# An antibody Fv against a bacterial inositol-phosphate phosphatase

The binder covers two helices, nearby loops and the C-terminal tail of a bacterial inositol-phosphate phosphatase, a surface where hydrophobic side chains sit among charged ones.

Target sequence: MDQALVAASLPAFLPRGSAEIARLIEVIHASQAMRRLGSAALNLCYLAQGRLDAYWATSVKIWDIAAGMLIVRESGGMMTSLSGEAVDFNHPRFAAAATPELHRELLEVLLRIPE

Starting Fv: VH: QVQLPESGPRLVKPSETLSLTCSVSGESVSSRTNFWTWIRQHPGKGLEWIGNIFSSGTTFYSPSLKTRLTISIDTSKNQFYLRLNSATAADTAVYYCARVVYRFSDSRYKLIREIVWGQGTTVTVSS VL: DIVMTQSPLSLPVTPGEPASISCRSSQSLLRNEGLNWLDWYLQKPGQSPQLLIYLASNRASGVPDRFSGSGSGTYFTLKISRVEAEDVGVYYCMQGSKMPFTFGQGTKVEIK

Predicted structure:
């Protein structure tokens, strides 16, 4: 995790003191660097190409993730919901990483922050 | 084995500052996989969460205590601290520090929660 | 704040018999990731609290299988299938879903 380049897709409006801001701060402290908040499809492609190490999203559209999920899994990556289960397409919030070990570490950092 | 003895003055006068130290052994307070917490237990009453601190320095405080409360961490001494200003008789309690862990098991992606409590220290605020 | 209400507050038990404690929350403890953030603790006489059950239904390491937790949303139950003398103490539920984290009032379990 401390050597990881991490991206996030968060809601456009993030109130000061929100859980999502707190999670962002914890990932900043736990990782090497964070990249810009961008399109889910692009970030998943970068992850599959090895240009990102990890990515999580709480504000994305279902069509943005379907193709990316297949590409990440075919590249040997891991992608799950924020609880480590299958991604729920009716409520698409997920975490993805280049390895299962890194994916687990990202989830552990995110889950410590309550709603 | 992680141990978390609490220490500090057992008697505090009203309006003075209640200050406690949690001395951590068996693990670094700068570990990123867990967070550090203070909890208190009032005489003849239940438990009350006071606040958390992460190795990043991020804190979360109980709203009822927030205006008087500071939790801090000193990585060089491997300690974290509770400071509660303007003490009143209502602050009389047994104070616990604790280490909280969330991790996923490698085999099933099962979330595991662990907590290690200190032995507790009694603080009396005498009016 | 989420109010946690335990029932009963006092539970005299006979060794070898089952026991049950309930915990009700004023708001759902189910977070967006699909987990119920409800823990059970036991504080034995003269000791610090110890974790028994986390995330509603998972036994903590070293906890005997006679302890089980169930429930979801706003209603949760701790069951002891066969009470032993060492099980006496005060049982607390705690929610970790929203800050401030809050505890139930406690249930005192004692041998009658």
């Amino acid at each position: 995790m401390d050597q990881a380049l991490v991206a996030a897709s968060l809601p456009a409006f993030l109130p000061r003191g929100s859980a999502e801001i707190a999670r962002l701060i914890e990932v900043i402290h736990a990782s090497q660097a964070m990249r810009r908040l961008g399109s889910a499809a692009l970030n998943l492609c970068y992850l599959a190409q090895g240009r990102l190490d990890a990515y999580w999203a709480t504000s994305v559209k279902i069509w943005d993730i379907a193709a990316g999920m297949l590409i990440v899994r075919e590249s040997g990556g891991m992608m799950t919901s924020l609880s480590g289960e299958a991604v729920d397409f009716n409520h698409p919030r997920f975490a993805a990483a280049a390895t299962p070990e890194l994916h687990r570490e990202l989830l552990e950092v995110l889950l410590r922050i309550p709603e | 084995q992680v141990q978390l003895p609490e220490s500090g003055p057992r008697l505090v006068k009203p309006s003075e500052t209640l200050s406690l130290t949690c001395s951590v052994s068996g693990e670094s307070v700068s570990s990123r996989t867990n967070f550090w917490t203070w909890i208190r237990q009032h005489p003849g009453k239940g438990l009350e969460w006071i606040g958390n601190i992460f190795s990043s320095g991020t804190t979360f405080y109980s709203p009822s205590l927030k205006t008087r409360l500071t939790i801090s961490i000193d990585t060089s001494k491997n300690q974290f601290y509770l400071r509660l200003n303007s003490a009143t008789a209502a602050d009389t309690a047994v104070y616990y520090c604790a280490r909280v862990v969330y991790r996923f098991s490698d085999s099933r992606y099962k979330l595991i929660r662990e907590i290690v409590w200190g032995q507790g220290t009694t603080v009396t605020v005498s009016s | 704040d989420i109010v946690m209400t335990q029932s009963p507050l006092s539970l005299p038990v006979t060794p070898g018999e089952p026991a049950s404690i309930s915990c009700r929350s004023s708001q759902s403890l189910l977070r967006n990731e699909g987990l119920n953030w409800l823990d059970w603790y036991l504080q034995k006489p003269g000791q610090s609290p110890q974790l028994l059950i986390y995330l509603a239904s998972n036994r903590a390491s070293g906890v005997p299988d006679r302890f089980s937790g169930s429930g979801s949303g706003t209603y949760f139950t701790l069951k002891i299938s066969r009470v032993e003398a060492e099980d006496v103490g005060v049982y607390y539920c705690m929610q970790g879903s929203k800050m401030p984290f809050t505890f139930g009032q406690g249930t005192k379990v004692e041998i009658k």

All structures and effects on binding described here come from computation rather than experiment. Binder residues carry VH or VL and are numbered sequentially along each chain; the others belong to the target. Each round mutates the parent, the best design so far, which stays unless a variant beats it.

## The tail and the helix bearing E26

Round 1. In CDR-L3, VL S97 shares a backbone hydrogen bond with E115, and VL F101 rests on P114. With VL S97->K and VL F101->M, does the Fv hold the target more tightly?

Prediction: Seemingly yes, and this variant becomes the parent. Both contacts persist. VL N32 gains a backbone hydrogen bond to E115 and VH F60 reaches A22, while VL R31 leaves P114. Lysine may suit the acidic tail, but neither mutation is tested alone.

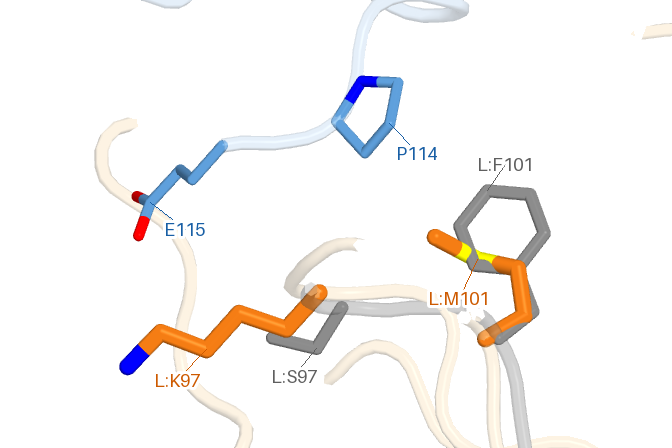
VL S97->K and VL F101->M beside P114 and E115, with old side chains gray, new ones orange and target residues blue. In every panel, a dashed line is a polar contact in that particular model; the text counts only contacts that most of the models share.

Round 2. VH R32 in CDR-H1 hydrogen-bonds to the A30 backbone and, through its own backbone, to R112. VH T58 in CDR-H2 hydrogen-bonds to E26. Do VH R32->A and VH T58->D send binding up or down, or leave it flat?

Prediction: Down. Alanine keeps only the R112 bond, and VL M101 loses P114. Aspartate bonds to H29 but puts a negative charge against E26, so repulsion may compound the lost bonds.

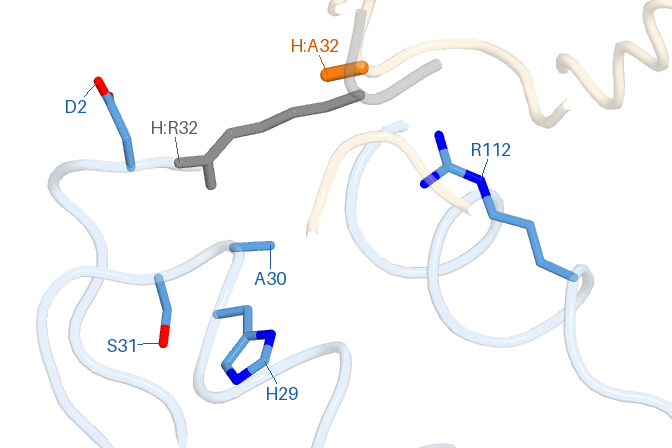
VH R32->A near H29, A30 and R112.

## CDR-H3 and the helix bearing L107

Round 3. VH F104 lies against S83, R104, L107 and L111, with a backbone hydrogen bond to E108. VL M99 touches P114, and VH V29 has no steady target contact. Do VH V29->I, VH F104->Y and VL M99->K favour binding or disfavour it?

Prediction: Neither, it seems. Tyrosine keeps R104, L107 and E108 and bonds to the S83 backbone, but loses L111. Lysine keeps P114 and adds a backbone bond to E115, while isoleucine stays out of contact. VH Y102 gains L111 and VL E33 loses S83, so gains and losses may cancel.

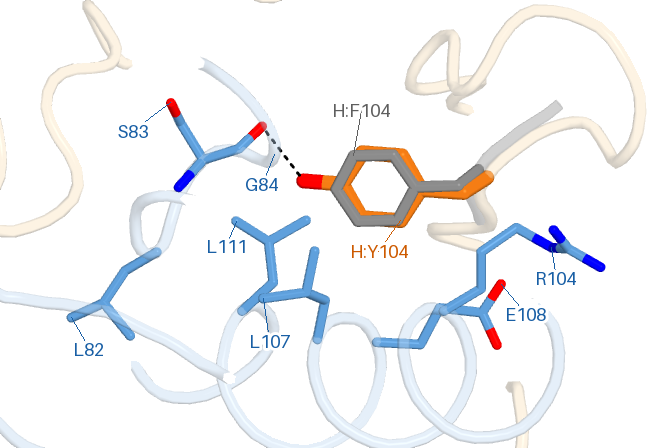
VH F104->Y among S83, R104, L107, E108 and L111.

Round 4. The parent's VH F104 ring sits against two leucines, L107 and L111. What is the binding verdict on VH F104->K alone?

Prediction: Unfavourable, with far weaker binding. The complex can no longer be modelled with confidence. This greasy patch probably needs a broad nonpolar side chain, and a charge is costly to bury there, especially beside the target's positive R104.

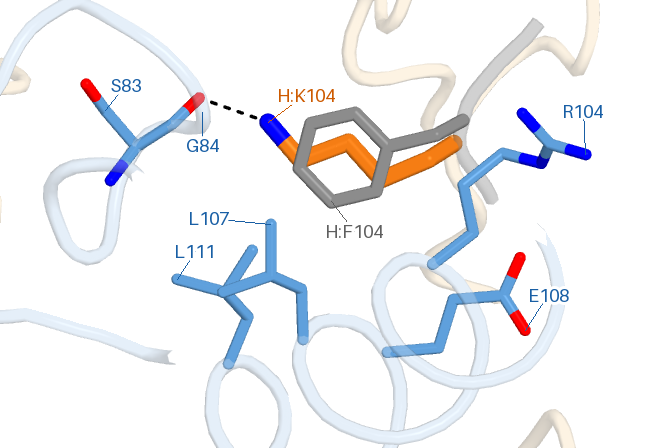
VH F104->K near R104, L107, E108 and L111.

Round 5. VH Y109 leans on G84, H103 and R104 and hydrogen-bonds to H103, while VL M101 touches P114. Is a variant with VH Y109->F and VL M101->I worse at binding than the parent?

Prediction: Yes, it is worse. Phenylalanine trades the tyrosine's contacts for M78, isoleucine only grazes P114, and VL N32 loses R93. Either mutation could be responsible.

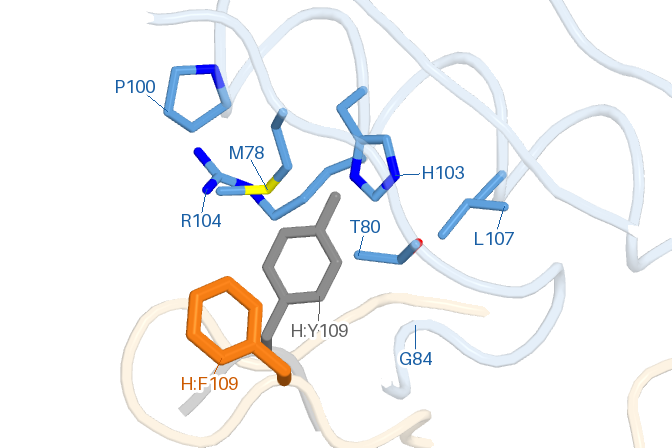
VH Y109->F near M78, G84, H103 and R104.

Round 6. On its own, VH Y109->F removes just the hydroxyl from the ring that meets G84, H103 and R104. Does this variant hold on more tightly?

Prediction: Seemingly not; its grip loosens. The ring finds no steady contact, and VH D106 loses its salt bridge to R104. The hydroxyl's bond to H103 probably anchors this part of the loop. This mutation alone could account for the loss in round 5.

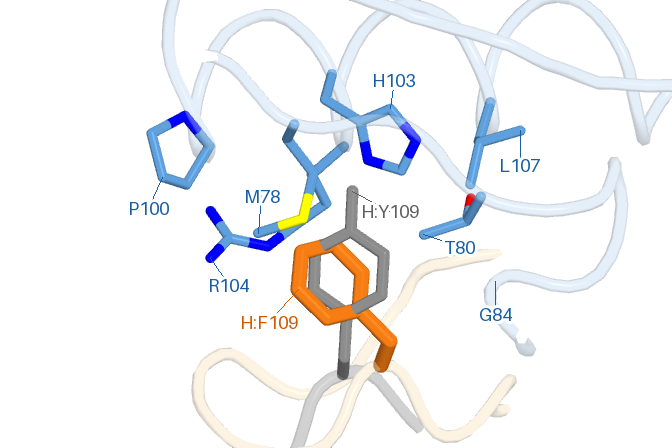
VH Y109->F beside P100, H103 and R104.

## CDR-L1, CDR-H2 and the central patch

Round 7. VH F60 touches A22 and I113. In CDR-L1, VL R31 bonds to the L111 and I113 backbones and touches E115, though it sits near the like-charged R23, and VL L35 rests on S83. Up, down or flat: how do VH F60->Y, VL R31->F and VL L35->H affect binding?

Prediction: Down. Tyrosine keeps only A22, and histidine adds a bond to the S83 backbone. Phenylalanine retains E115 but cannot make arginine's hydrogen bonds, a plausible cost. VL N32 also loses R93 and its backbone bond to E115, and VH Y102 loses R112.

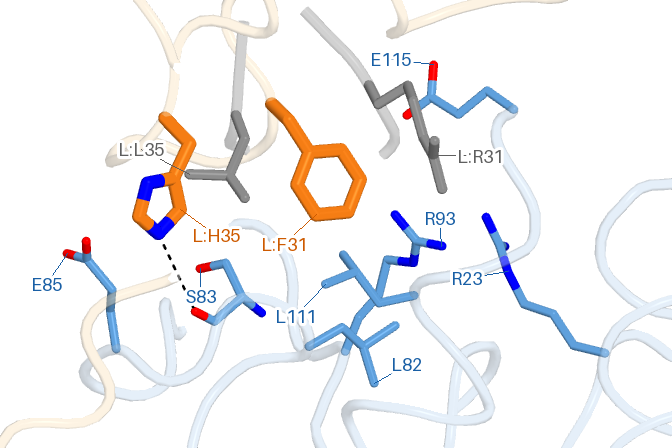
VL R31->F and VL L35->H near R23, S83, L111 and E115.

Round 8. VH T58 bonds to E26, VH F60 spans A22 and I113, and VL K97 pairs its backbone with that of E115. Do VH T58->I, VH F60->H and VL K97->L favour binding or disfavour it?

Prediction: They disfavour it. Isoleucine touches A22, I25 and E26 without the hydrogen bond, histidine merely brushes I113 and P114, and leucine keeps the backbone pairing. VL R31 gains a salt bridge to E115, but VL N32 loses its bonds there. As in round 2, losing the hydroxyl at VH 58 may contribute.

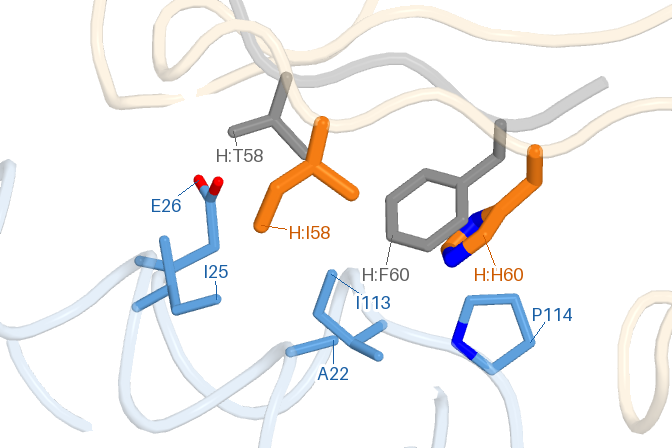
VH T58->I and VH F60->H near A22, I25, E26, I113 and P114.

Round 9. VH F104 covers L107 and L111, and VL M101 meets P114. What is the verdict on VH F104->R with VL M101->I?

Prediction: Unfavourable, with much weaker binding. No reliable bound arrangement emerges. The resemblance to round 4 points to positive charge on the leucine patch, although the VL mutation may add to the loss.

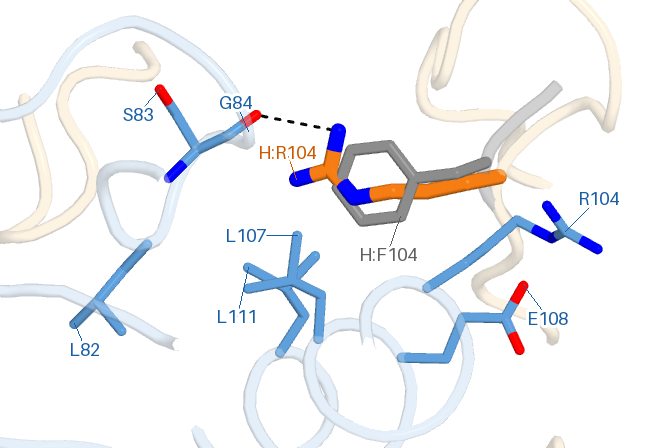
VH F104->R near R104, L107, E108 and L111.

Round 10. VH S56 bonds to E26 and touches H29, while VL K98 skims P114 and E115. Do VH S56->T and VL K98->P make a worse binder than the parent?

Prediction: Yes, it is worse. Threonine keeps serine's contacts and also presses on E26, and proline skims only E115. VL R31 swaps its L111 bond for a salt bridge to E115. Proline may distort CDR-L3, but these contacts offer no clear explanation.

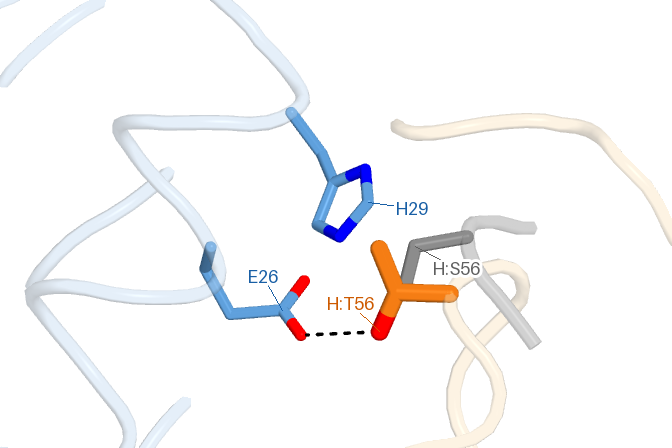
VH S56->T beside E26 and H29.

## Around R112 and H103

Round 11. VH Y102 in CDR-H3 lies against R112, which VH N34 in CDR-H1 touches only lightly. Do VH N34->D and VH Y102->K tighten the hold?

Prediction: Seemingly not; the grip loosens greatly. Aspartate makes no steady contact, lysine bonds to the L111 backbone instead of covering R112, and VH F35 loses R112 too. VL R31 again trades L111 for an E115 salt bridge. Stripping the cover from R112 and adding a like charge nearby is a likely cause.

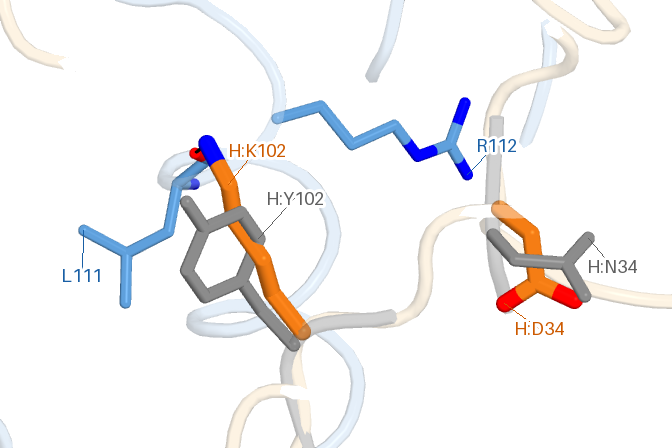
VH Y102->K and VH N34->D near L111 and R112.

Round 12. VH Y109 bonds to H103 and touches G84 and R104, while VL R31 holds the L111 and I113 backbones. Is binding up, down or flat with VH Y109->L and VL R31->K?

Prediction: Down, steeply. The placement of the Fv becomes uncertain. Leucine has neither ring nor hydroxyl, and lysine cannot spread hydrogen bonds as arginine does, so two anchors may fail together.

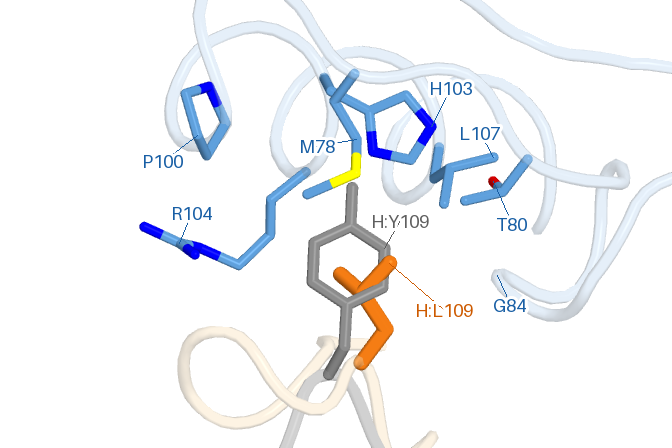
VH Y109->L near G84, H103 and R104.

Round 13. VH R32 bonds to A30 and R112, VH Y109 bonds to H103, and VL L35 touches S83. Do VH R32->E, VH Y109->H and VL L35->V favour binding or disfavour it?

Prediction: They strongly disfavour it, leaving no trustworthy model of the complex. Histidine may be too short to replace tyrosine's bond, but the charge reversal and the smaller valine could also matter.

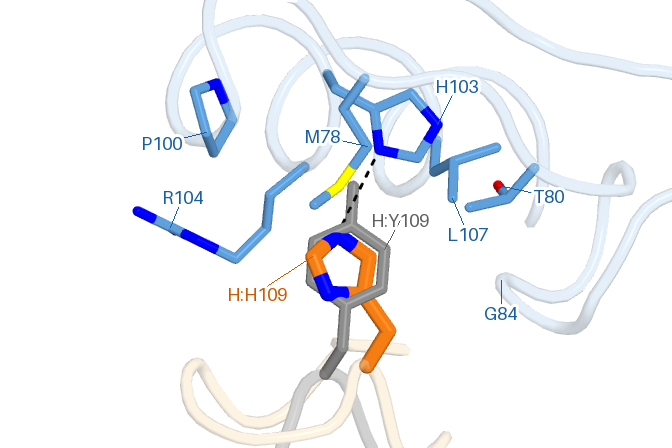
VH Y109->H near G84, H103 and R104.

## From E108 to the tail

Round 14. VH F60 touches A22 and I113, and VL K98 brushes P114 and E115. What is the verdict on VH F60->L with VL K98->N?

Prediction: Indifferent, with no real change in binding. Leucine shifts onto P114, and asparagine stays as peripheral as lysine. Both positions appear to allow some variation.

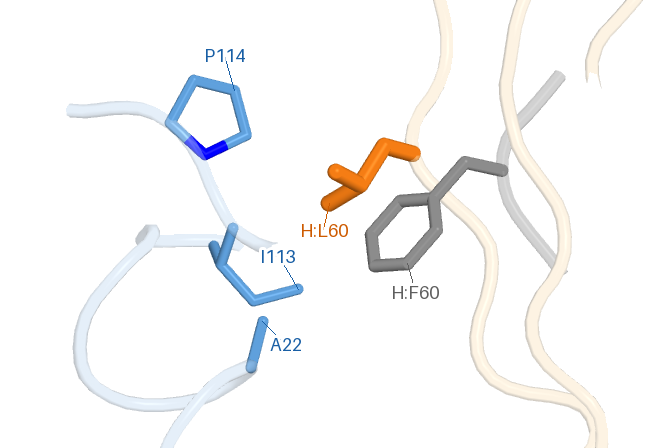
VH F60->L near A22, I113 and P114.

Round 15. VH R103 in CDR-H3 makes only slight contact with E108. Is the VH R103->D variant worse at binding than the parent?

Prediction: Yes, it is worse. Aspartate sets a negative charge near E108, and VL N32 loses R93. Charge acts at a distance, so even a lightly touching residue can plausibly turn attraction into repulsion.

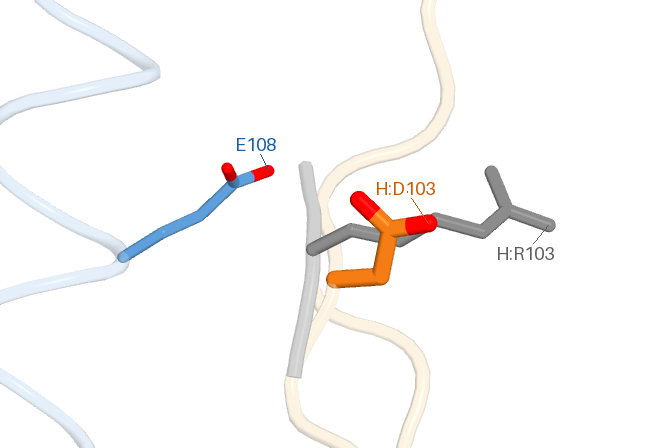
VH R103->D beside E108.

Round 16. VH F60 touches A22 and I113, VL N32 touches R93 and hydrogen-bonds to E115, and VL M99 rests on P114. Do VH F60->Y, VL N32->D and VL M99->V give a tighter hold?

Prediction: Seemingly yes, and all three pass into the new parent. Aspartate forms salt bridges with R23 and R93, though it lies near the acidic E115. Tyrosine moves onto P114, valine keeps P114, and VL E33 loses S83. The salt bridges are the likeliest source of the gain, but no variant isolates them.

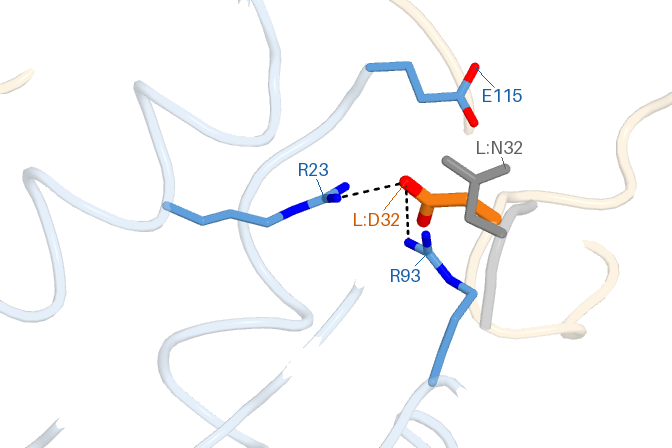
VL N32->D among R23, R93 and E115.

Round 17. VH Y102 still lies against R112. Does VH Y102->I send binding up or down, or leave it flat?

Prediction: Up, and the mutation is kept. Isoleucine retains R112, VH R103 settles against E108, and VH F104 trades its packing against E108 for G84, while VL K98 leaves E115. A compact, uncharged side chain may cover R112 while letting the loop seat better, which also fits the result with lysine in round 11.

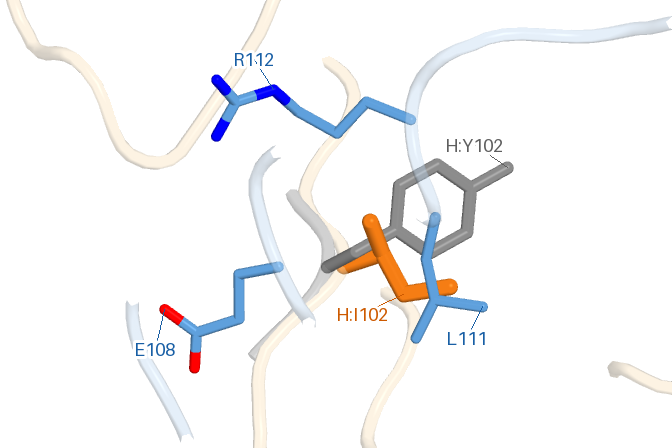
VH Y102->I near E108, L111 and R112.

## What the target wants from a binder

The best design comes from round 17 and is predicted to bind far better than the start, with a confidently modelled interface. It carries VH F60->Y, VH Y102->I, VL N32->D, VL S97->K, VL M99->V and VL F101->M.

Final Fv: VH: QVQLPESGPRLVKPSETLSLTCSVSGESVSSRTNFWTWIRQHPGKGLEWIGNIFSSGTTYYSPSLKTRLTISIDTSKNQFYLRLNSATAADTAVYYCARVVIRFSDSRYKLIREIVWGQGTTVTVSS VL: DIVMTQSPLSLPVTPGEPASISCRSSQSLLRDEGLNWLDWYLQKPGQSPQLLIYLASNRASGVPDRFSGSGSGTYFTLKISRVEAEDVGVYYCMQGKKVPMTFGQGTKVEIK

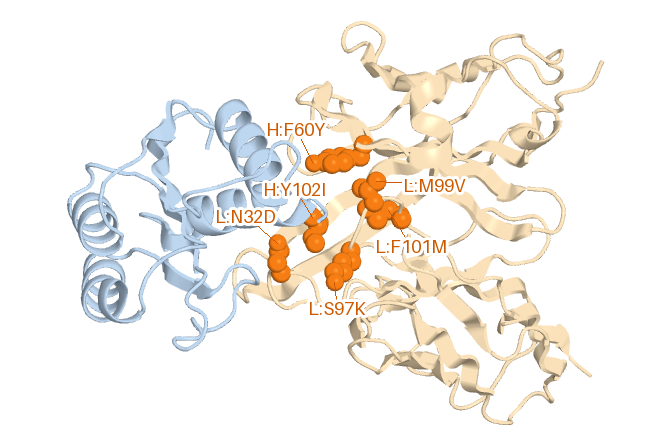
The final complex, with the target pale blue, the binder pale orange and side chains that differ from the start as orange spheres.

In CDR-H3, the predictions favour an aromatic ring at VH 104 over L107 and L111, tyrosine at VH 109 to bond with H103, isoleucine at VH 102 against R112, and arginine at VH 103 beside E108. The support is most direct here, because each position is also mutated alone.

Elsewhere, the evidence comes from combined mutations. It favours small hydroxyl side chains at VH 56 and VH 58 facing E26, arginine at VL 31 for the L111 and I113 backbones, and aspartate at VL 32 between R23 and R93. Lysine at VL 97 forms a salt bridge with E115 in the final model, while VH 60, VL 99 and VL 101 supply nonpolar surface around P114.

The predictions argue against positive charge on the leucine patch or beside R112, acids facing E26 or E108, and removing the hydroxyl from VH Y109.